Mutations in an antibody Fv designed against a bacterial Hpt domain-containing protein

The starting design was an antibody Fv whose heavy chain (HC) and light chain (LC) both rested on a largely helical surface of the target, a bacterial Hpt domain-containing protein.

Target: MSEEKIVVHIDIDLEDLIPGFLDNRQKDIRNLESALQENDFETLRSIGHNLKGVGGGYGFSGITEMGAEIEKGAKASDPESVSDNVKKLSHYLSSVEIIYDEV

Starting design: VH: QVQLVQSGAEVKKPGASVKVSCKASGYNFLLNIIHWVRQAPGQGLEWMGTIIAASSETNYAQKFQGRVSMTRDTSTSTVYMELSSLRYEDTAVYYCARELYTPGGGDFPFFLHALDYWGQGTLVTVSS VL: QSVLTQPASVSGSPGQSITISCTGTSSDVDYYDDVSWYQQHPGKAPKLMIYEASKRPSGVSSRFSGSKSGNTASLTISGLQAEDEADYYCFSPETVFISVFGGGTKLTVL

Predicted structure:
């Protein structure tokens, strides 16, 4: 019935950057899914590493956390772990609701 | 160009609180993760926590949970660390440091869990 | 109790190479690609020497190199010089949001 939303508070001065940031995360998901099909663990590691690094700067802790888990799974050559965390990331992004705070 | 300038030394009594400031300049303050690190005399570095400038989200070392509060003021590009219920063992130099970031493939900067610029340090002495 | 273990001290003569180790538990090995190293002279703030286990920031001498193997990260200083005498710290995530410093290593140049 109710959709559970993940609320993220971001400074209003960053509002113009966020749609593009989130669009690039959707591209990351498509690239992760493609690399999983090919068992390309180096590409999975690289994307996971990038996700870990870009999430914290805007306060998207879920992106940071799932990026770290994707990187970890890719280093272990564990496609099931990577696949599970890609699904979690996709769900996170679809569940995010952004509240822009005043300075 | 990048600078982190901290407030001056403080002398406090046990049980008091201290609030140390760290003013950032020379870069976009909102694309920033600030770490607080302390060093007791003759001792090593001790990580205290982080604040994300864009969101005010904080993460604290377990040891400081309940005693530390990190905040920021975007209008002055300043972060603050407040430590309450001070004890003699809280005597230390307190540093702010920013997390290294690089351009993310022409997209957005990404953070690398390293501390590339440090403030000059603020000595806090807890003495009766 | 996540701990990064460093030797308390190391020493070397000018021109030699030395290595400082930073060893965590088995669980910490997943974060060792994110290890960074700091040099601290007395009375000064720390200076970043190595990040992402093996990368040097601009302006850091190529005499400093980093590596990792298993649950151990290493800082190697080649061509040891008097000004390298300092304290050295490793720094690593304990979790993705929580970080920890090693205990520090005093390098003496004899």
């Amino acid at each position: 019935m109710s959709e559970e939303k993940i609320v993220v508070h971001i400074d209003i001065d960053l509002e113009d950057l966020i749609p593009g940031f989130l669009d690039n995360r959707q591209k990351d998901i498509r690239n992760l899914e493609s690399a999983l099909q090919e068992n390309d663990f180096e590409t999975l590691r690289s994307i996971g590493h990038n996700l870990k690094g870009v999430g914290g700067g805007y306060g998207f802790s879920g992106i940071t956390e799932m990026g770290a888990e994707i990187e970890k799974g890719a280093k272990a050559s564990d496609p099931e772990s990577v696949s599970d965390n890609v699904k979690k990331l996709s769900h996170y992004l679809s569940s995010v609701e952004i509240i822009y705070d005043e300075v | 160009q990048v600078q982190l300038v901290q407030s001056g030394a403080e002398v406090k009594k046990p049980g008091a609180s201290v609030k140390v400031s760290c003013k950032a300049s020379g870069y976009n303050f909102l694309l920033n993760i600030i770490h607080w690190v302390r060093q007791a005399p003759g001792q090593g570095l001790e990580w205290m926590g982080t604040i994300i400038a864009a969101s005010s989200e904080t993460n604290y070392a377990q040891k400081f949970q309940g005693r530390v509060s990190m905040t920021r003021d975007t209008s002055t590009s300043t972060v603050y660390m407040e430590l309450s219920s001070l004890r003699y063992e809280d005597t230390a130099v307190y540093y702010c440091a920013r997390e290294l970031y690089t351009p993310g493939g022409g997209d957005f900067p990404f953070f690398l869990h390293a501390l590339d610029y440090w403030g000059q340090g603020t000595l806090v002495t807890v003495s009766s | 109790q996540s701990v990064l273990t460093q030797p308390a001290s190391v020493s070397g003569s000018p021109g030699q190479s030395i290595t400082i180790s930073c060893t965590g538990t088995s669980s910490d090995v997943d974060y060792y690609d994110d290890v960074s190293w700091y040099q601290q002279h007395p009375g000064k703030a720390p200076k970043l020497m190595i990040y992402e286990a093996s990368k040097r920031p601009s302006g850091v001498s190529s005499r400093f190199s980093g590596s990792k193997s298993g649950n151990t990260a290493s800082l190697t200083i080649s061509g040891l010089q008097a000004e390298d005498e300092a304290d050295y710290y490793c720094f690593s995530p304990e979790t993705v949001f929580i970080s920890v410093f090693g205990g520090g290593t005093k390098l003496t140049v004899l």

All structures and effects on binding were computed, not measured, and may be mistaken. Numbering is sequential along each chain, and residues without an HC or LC prefix belong to the target.

In the third HC loop, HC Phe108 lay against Leu17, Gly20, Phe21 and Tyr58, HC Asp107 paired with Arg25, and HC Phe111 made a backbone hydrogen bond to Gly53. HC Ala54 made another to Asp11. LC Asp33 and LC Asp34 formed salt bridges with Lys75 and Lys52, respectively. Each trial was built on and compared with the baseline, the best design up to that point.

Trial 1. Phenylalanine in place of HC Ala54, valine in place of HC Phe108 and glutamine in place of LC Phe97 were together predicted to weaken binding. HC Phe54 reached Ile10 and Leu14 but lost the backbone hydrogen bond to Asp11. HC Val108 gave up Leu17 and Gly20 for Val54, and LC Gln97 exchanged packing for a hydrogen bond to Glu65. Any of these losses could have contributed.

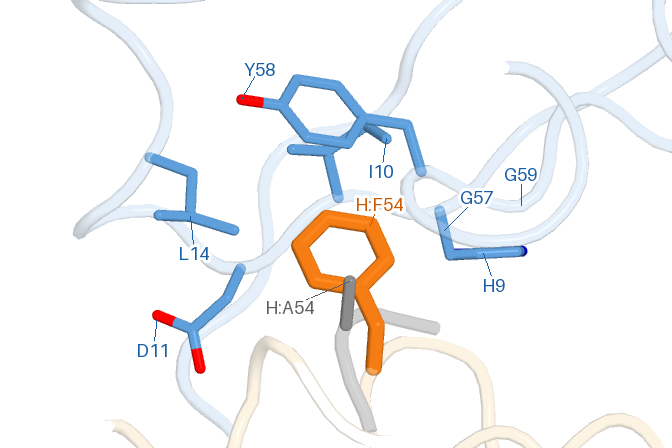
Phenylalanine in place of HC Ala54, near Ile10, Asp11 and Leu14, with the old side chain gray, the new one orange and target residues blue. In every panel, a dashed line is a polar contact in that particular model; the text goes by what most predictions agree on, which may be fewer bonds.

Trial 2. Aspartate in place of HC Ser55, isoleucine in place of HC Leu112 and threonine in place of LC Asp33 were predicted to weaken binding greatly. Previously, HC Ser55 had grazed His9, Tyr58 and Gly59, HC Leu112 had made no lasting contact, and LC Asp33 had paired with Lys75. The variant could not be placed reliably on the target, leaving the cause unresolved.

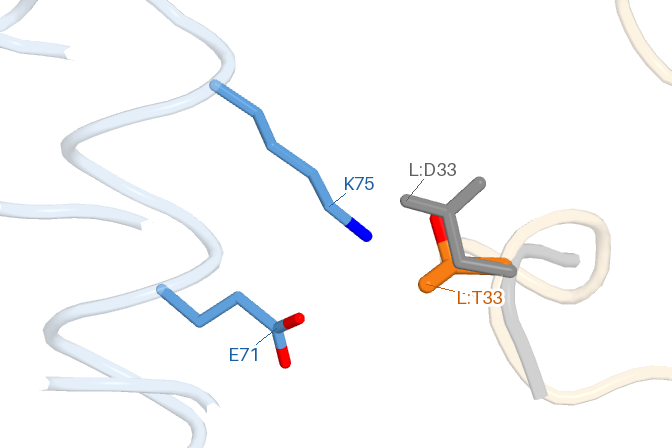
Threonine in place of LC Asp33, overlaid on the baseline pose beside Glu71 and Lys75.

Trial 3. Methionine in place of HC Phe110 was predicted to strengthen binding and entered the baseline. It kept the ring's contacts with His49 and Gly53 and added Asn50. A flexible, unbranched side chain may have followed this helix surface more closely than a rigid ring.

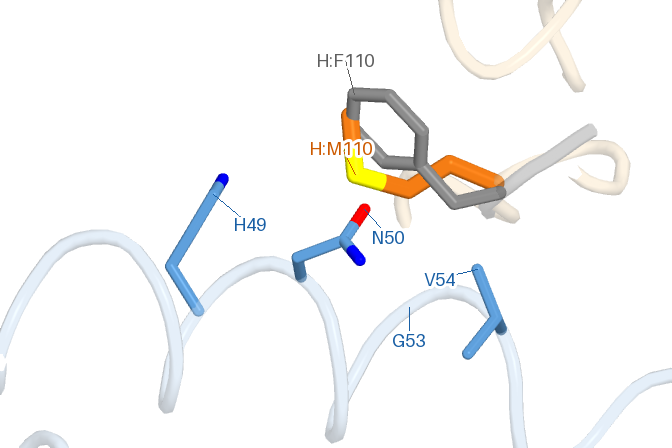
Methionine in place of HC Phe110, with His49, Asn50 and Gly53.

Trial 4. With glutamate in place of LC Phe97, binding was predicted to weaken. Packing against Ser61, Thr64 and Glu65 disappeared, and the new carboxylate sat near that of Glu65, suggesting repulsion between like charges.

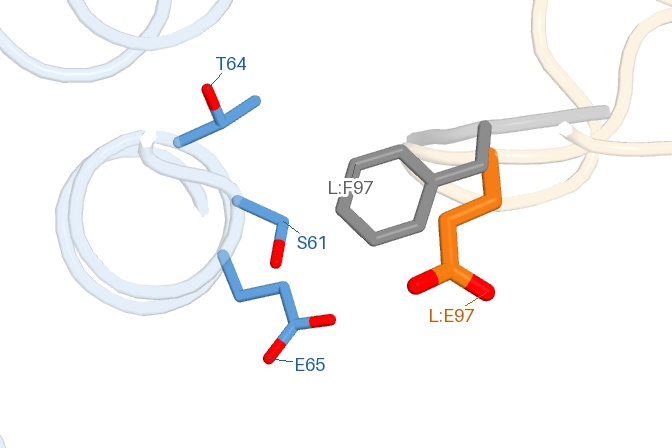
Glutamate in place of LC Phe97, with Ser61, Thr64 and Glu65.

Trial 5. Isoleucine in place of HC Leu30, arginine in place of HC Ala54 and tyrosine in place of HC Phe108 were predicted to weaken binding sharply. HC Ile30 lost Leu14, and HC Arg54 bonded to the Gly57 backbone instead of Asp11. HC Tyr108 added hydrogen bonds to the backbone of Leu17 and Phe21, while HC Leu31 lost Tyr58. The new bonds apparently did not compensate for the disturbed fit.

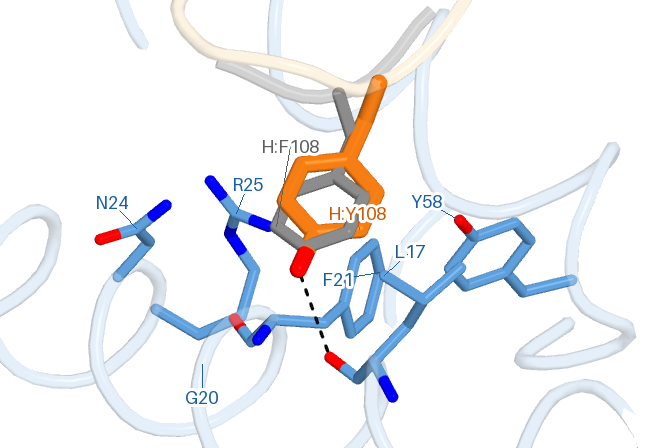
Tyrosine in place of HC Phe108, with Leu17, Phe21 and Tyr58.

Trial 6. Asparagine in place of HC Ser55, with leucine in place of both HC Gly104 and HC Pro109, was predicted to strengthen binding greatly. All three mutations were carried forward. HC Asn55 hydrogen-bonded to the backbone of Gly59, a residue the shorter serine had only brushed. HC Leu109 turned a glancing contact with Tyr58 into packing and a hydrogen bond from its own backbone, plausibly because leucine has the amide hydrogen that proline lacks. HC Leu104, like the glycine, made no persistent contact in this model. The individual contributions were not separated.

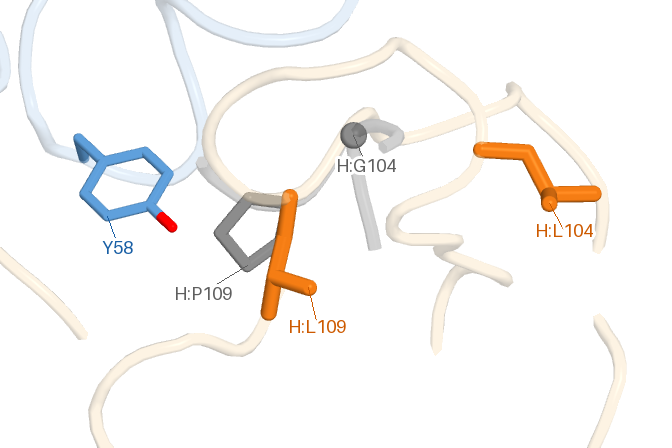
Leucine in place of HC Pro109 and of HC Gly104, with Tyr58.

Trial 7. Histidine in place of HC Phe111 was predicted to weaken binding. The backbone hydrogen bond to Gly53 survived, but packing against Gly57 did not. Glycine leaves the helix backbone exposed, and the larger, nonpolar phenyl ring probably covered it better.

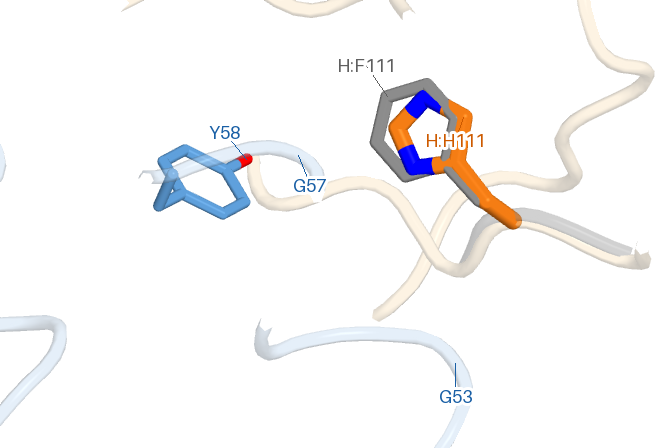
Histidine in place of HC Phe111, with Gly53, Gly57 and Tyr58.

Trial 8. A single mutation, tyrosine in place of LC Asp34, was predicted to weaken binding greatly. Tyrosine hydrogen-bonded to His49, Lys52 and Glu71 and lay against the first two, but the salt bridge to Lys52 was gone. A compact, complementary charge seemed to matter more here than additional neutral contacts.

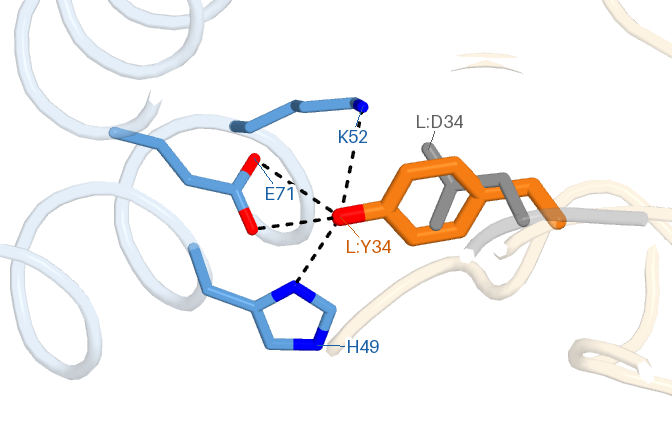
Tyrosine in place of LC Asp34, with His49, Lys52 and Glu71.

Trial 9. Serine in place of HC Asn32 and glutamate in place of HC Phe108 were predicted to strengthen binding, and both joined the baseline. HC Glu108 traded packing against Gly20, Phe21 and Tyr58 for a hydrogen bond to Asn24, a salt bridge with Arg25 and contact with Val54. Framework residue HC Thr74 also met Val103. Neither residue at HC position 32 engaged the target consistently, so the new polar pairing was the likelier explanation, although an indirect effect of serine remained possible.

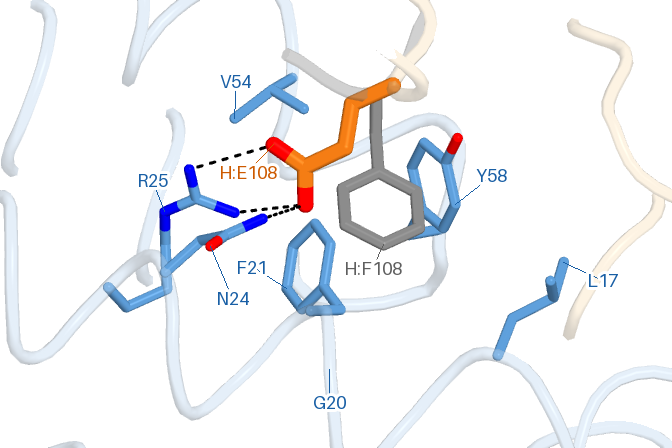
Glutamate in place of HC Phe108, with Phe21, Asn24, Arg25 and Val54.

Trial 10. Histidine in place of HC Leu30, glutamate in place of HC Leu104 and serine in place of LC Asp33 left predicted binding about the same, and the baseline stood. HC His30 hydrogen-bonded to Asp11 and Asp13, where leucine had only packed. HC Glu104 lost the contacts that leucine by then made with Asn50 and Val54, and LC Ser33 held Lys75 by a hydrogen bond instead of a salt bridge. Gains and losses may have cancelled, or each may have been small.

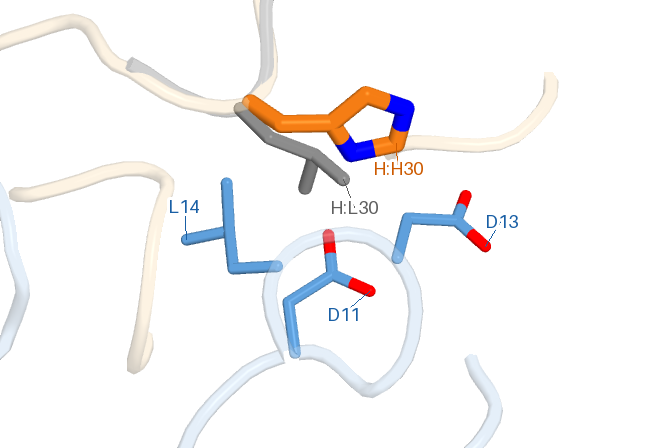
Histidine in place of HC Leu30, with Asp11, Asp13 and Leu14.

Trial 11. Valine in place of HC Leu30, phenylalanine in place of HC Ala54 and proline in place of LC Asp28 were predicted to weaken binding severely. HC Val30 kept Leu14 but lost Asp11 and Asp13, and LC Pro28 lost a marginal contact with Lys72. HC Phe54 gained hydrophobic neighbours in Ile10, Leu14 and Ile18, yet its backbone bond to Asp11 vanished, as did that of HC Asn55 to Gly59. The bulky ring may have displaced this loop.

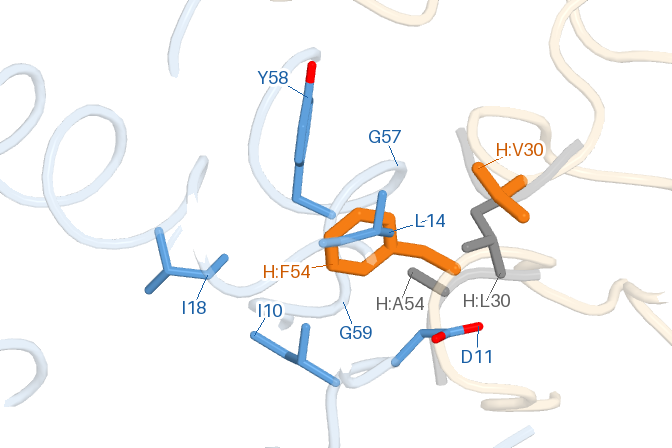
Phenylalanine in place of HC Ala54 and valine in place of HC Leu30, with Ile10, Asp11, Leu14 and Ile18.

Trial 12. With phenylalanine in place of both HC Glu108 and HC Met110, and leucine in place of LC Tyr32, binding was predicted to weaken greatly. Both restored rings packed broadly, but the hydrogen bond to Asn24 and salt bridge to Arg25 were lost. LC position 32 had no stable contact before or after. The result agreed with trials 3 and 9 without isolating either reversal.

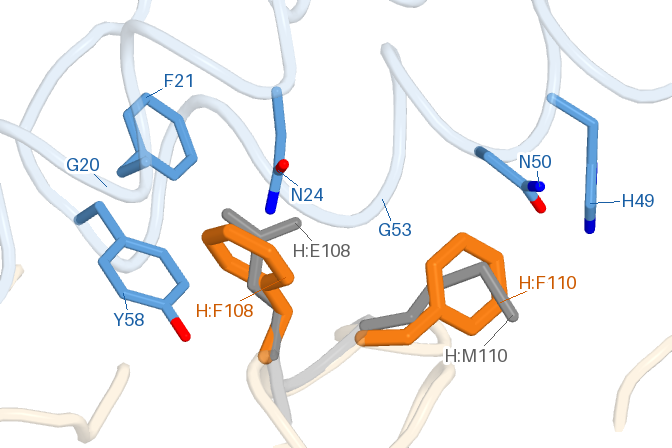
Phenylalanine in place of HC Glu108 and of HC Met110, with Phe21, Asn24, His49 and Asn50.

Trial 13. Valine in place of HC Ile52, isoleucine in place of HC Leu109 and threonine in place of LC Phe97 were predicted to leave binding essentially unchanged and were not retained. HC Val52 kept Gly57 but lost Gly56, while HC Ile109 preserved the backbone hydrogen bond to Tyr58 and packed against it. LC Thr97 lost the ring's contacts, suggesting that charge had mattered more than lost packing in trial 4.

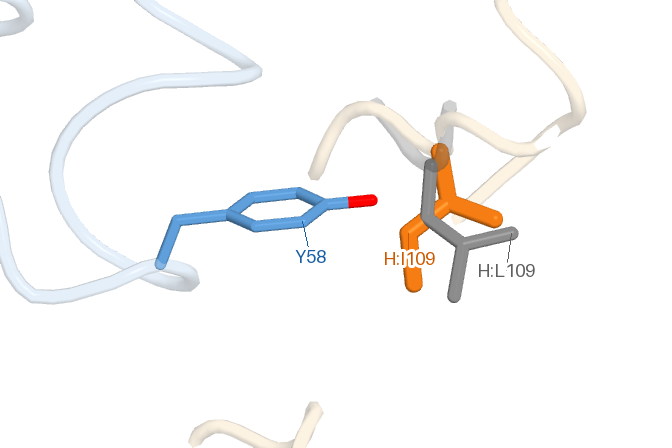
Isoleucine in place of HC Leu109, with Tyr58.

Trial 14. Tryptophan in place of HC Leu31 and threonine in place of HC Ile33 were predicted to weaken binding sharply. Leucine had rested against Leu14 and Tyr58, whereas tryptophan only skimmed Leu14. Threonine lost isoleucine's contact with Gly57 and merely grazed Gly56. One replacement may have been too bulky and the other too small and polar, although neither was tested alone.

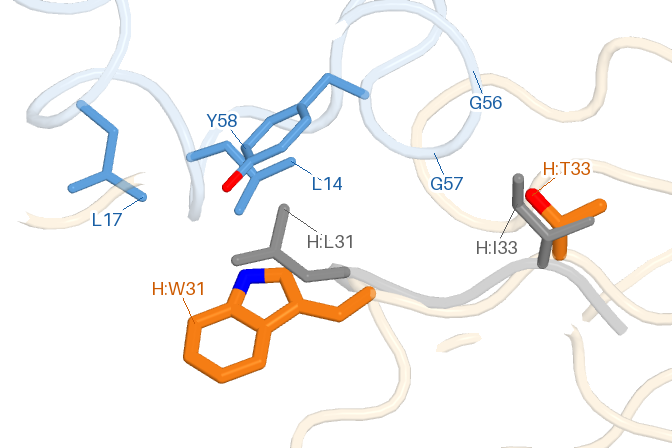
Tryptophan in place of HC Leu31 and threonine in place of HC Ile33, with Leu14, Gly56, Gly57 and Tyr58.

The best design was the baseline set in trial 9, carrying HC Ser32, HC Asn55, HC Leu104, HC Glu108, HC Leu109 and HC Met110 with an unchanged LC. Its interface was modelled with confidence, and it was predicted to bind far more strongly than the starting design.

Final design: VH: QVQLVQSGAEVKKPGASVKVSCKASGYNFLLSIIHWVRQAPGQGLEWMGTIIAANSETNYAQKFQGRVSMTRDTSTSTVYMELSSLRYEDTAVYYCARELYTPLGGDELMFLHALDYWGQGTLVTVSS VL: QSVLTQPASVSGSPGQSITISCTGTSSDVDYYDDVSWYQQHPGKAPKLMIYEASKRPSGVSSRFSGSKSGNTASLTISGLQAEDEADYYCFSPETVFISVFGGGTKLTVL

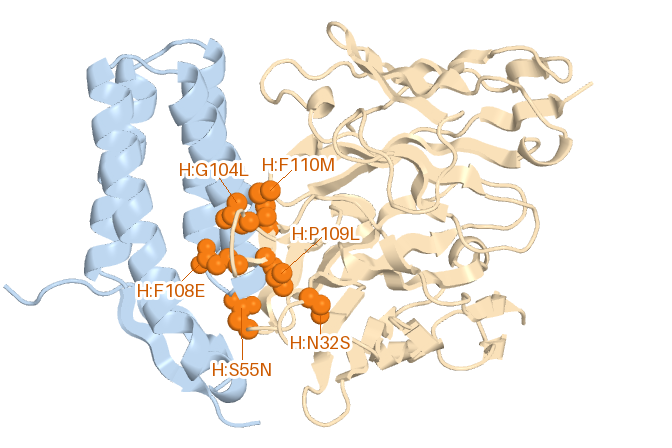
The final complex, with the target pale blue, the binder pale orange and side chains that differ from the start as orange spheres.

Overall, the predictions favored close nonpolar cover of the target from Asn50 to Tyr58: flexible methionine at HC 110, phenylalanine at HC 111 and, on evidence from combined mutations, medium aliphatic side chains at HC 31 and HC 33. Hydrogen bonds involving backbone atoms accompanied the preferred residues nearby, namely small alanine at HC 54, asparagine at HC 55, and leucine or isoleucine rather than proline at HC 109. Around this core, they favored acids facing basic target residues, with aspartate at LC 34 for Lys52 and probably glutamate at HC 108 for Arg25. They disfavored an acid at LC 97 beside Glu65, and every combination that put a bulky residue at HC 54. Extra contacts did not improve predicted binding when they came at the expense of the Asp11 backbone bond or the Lys52 salt bridge.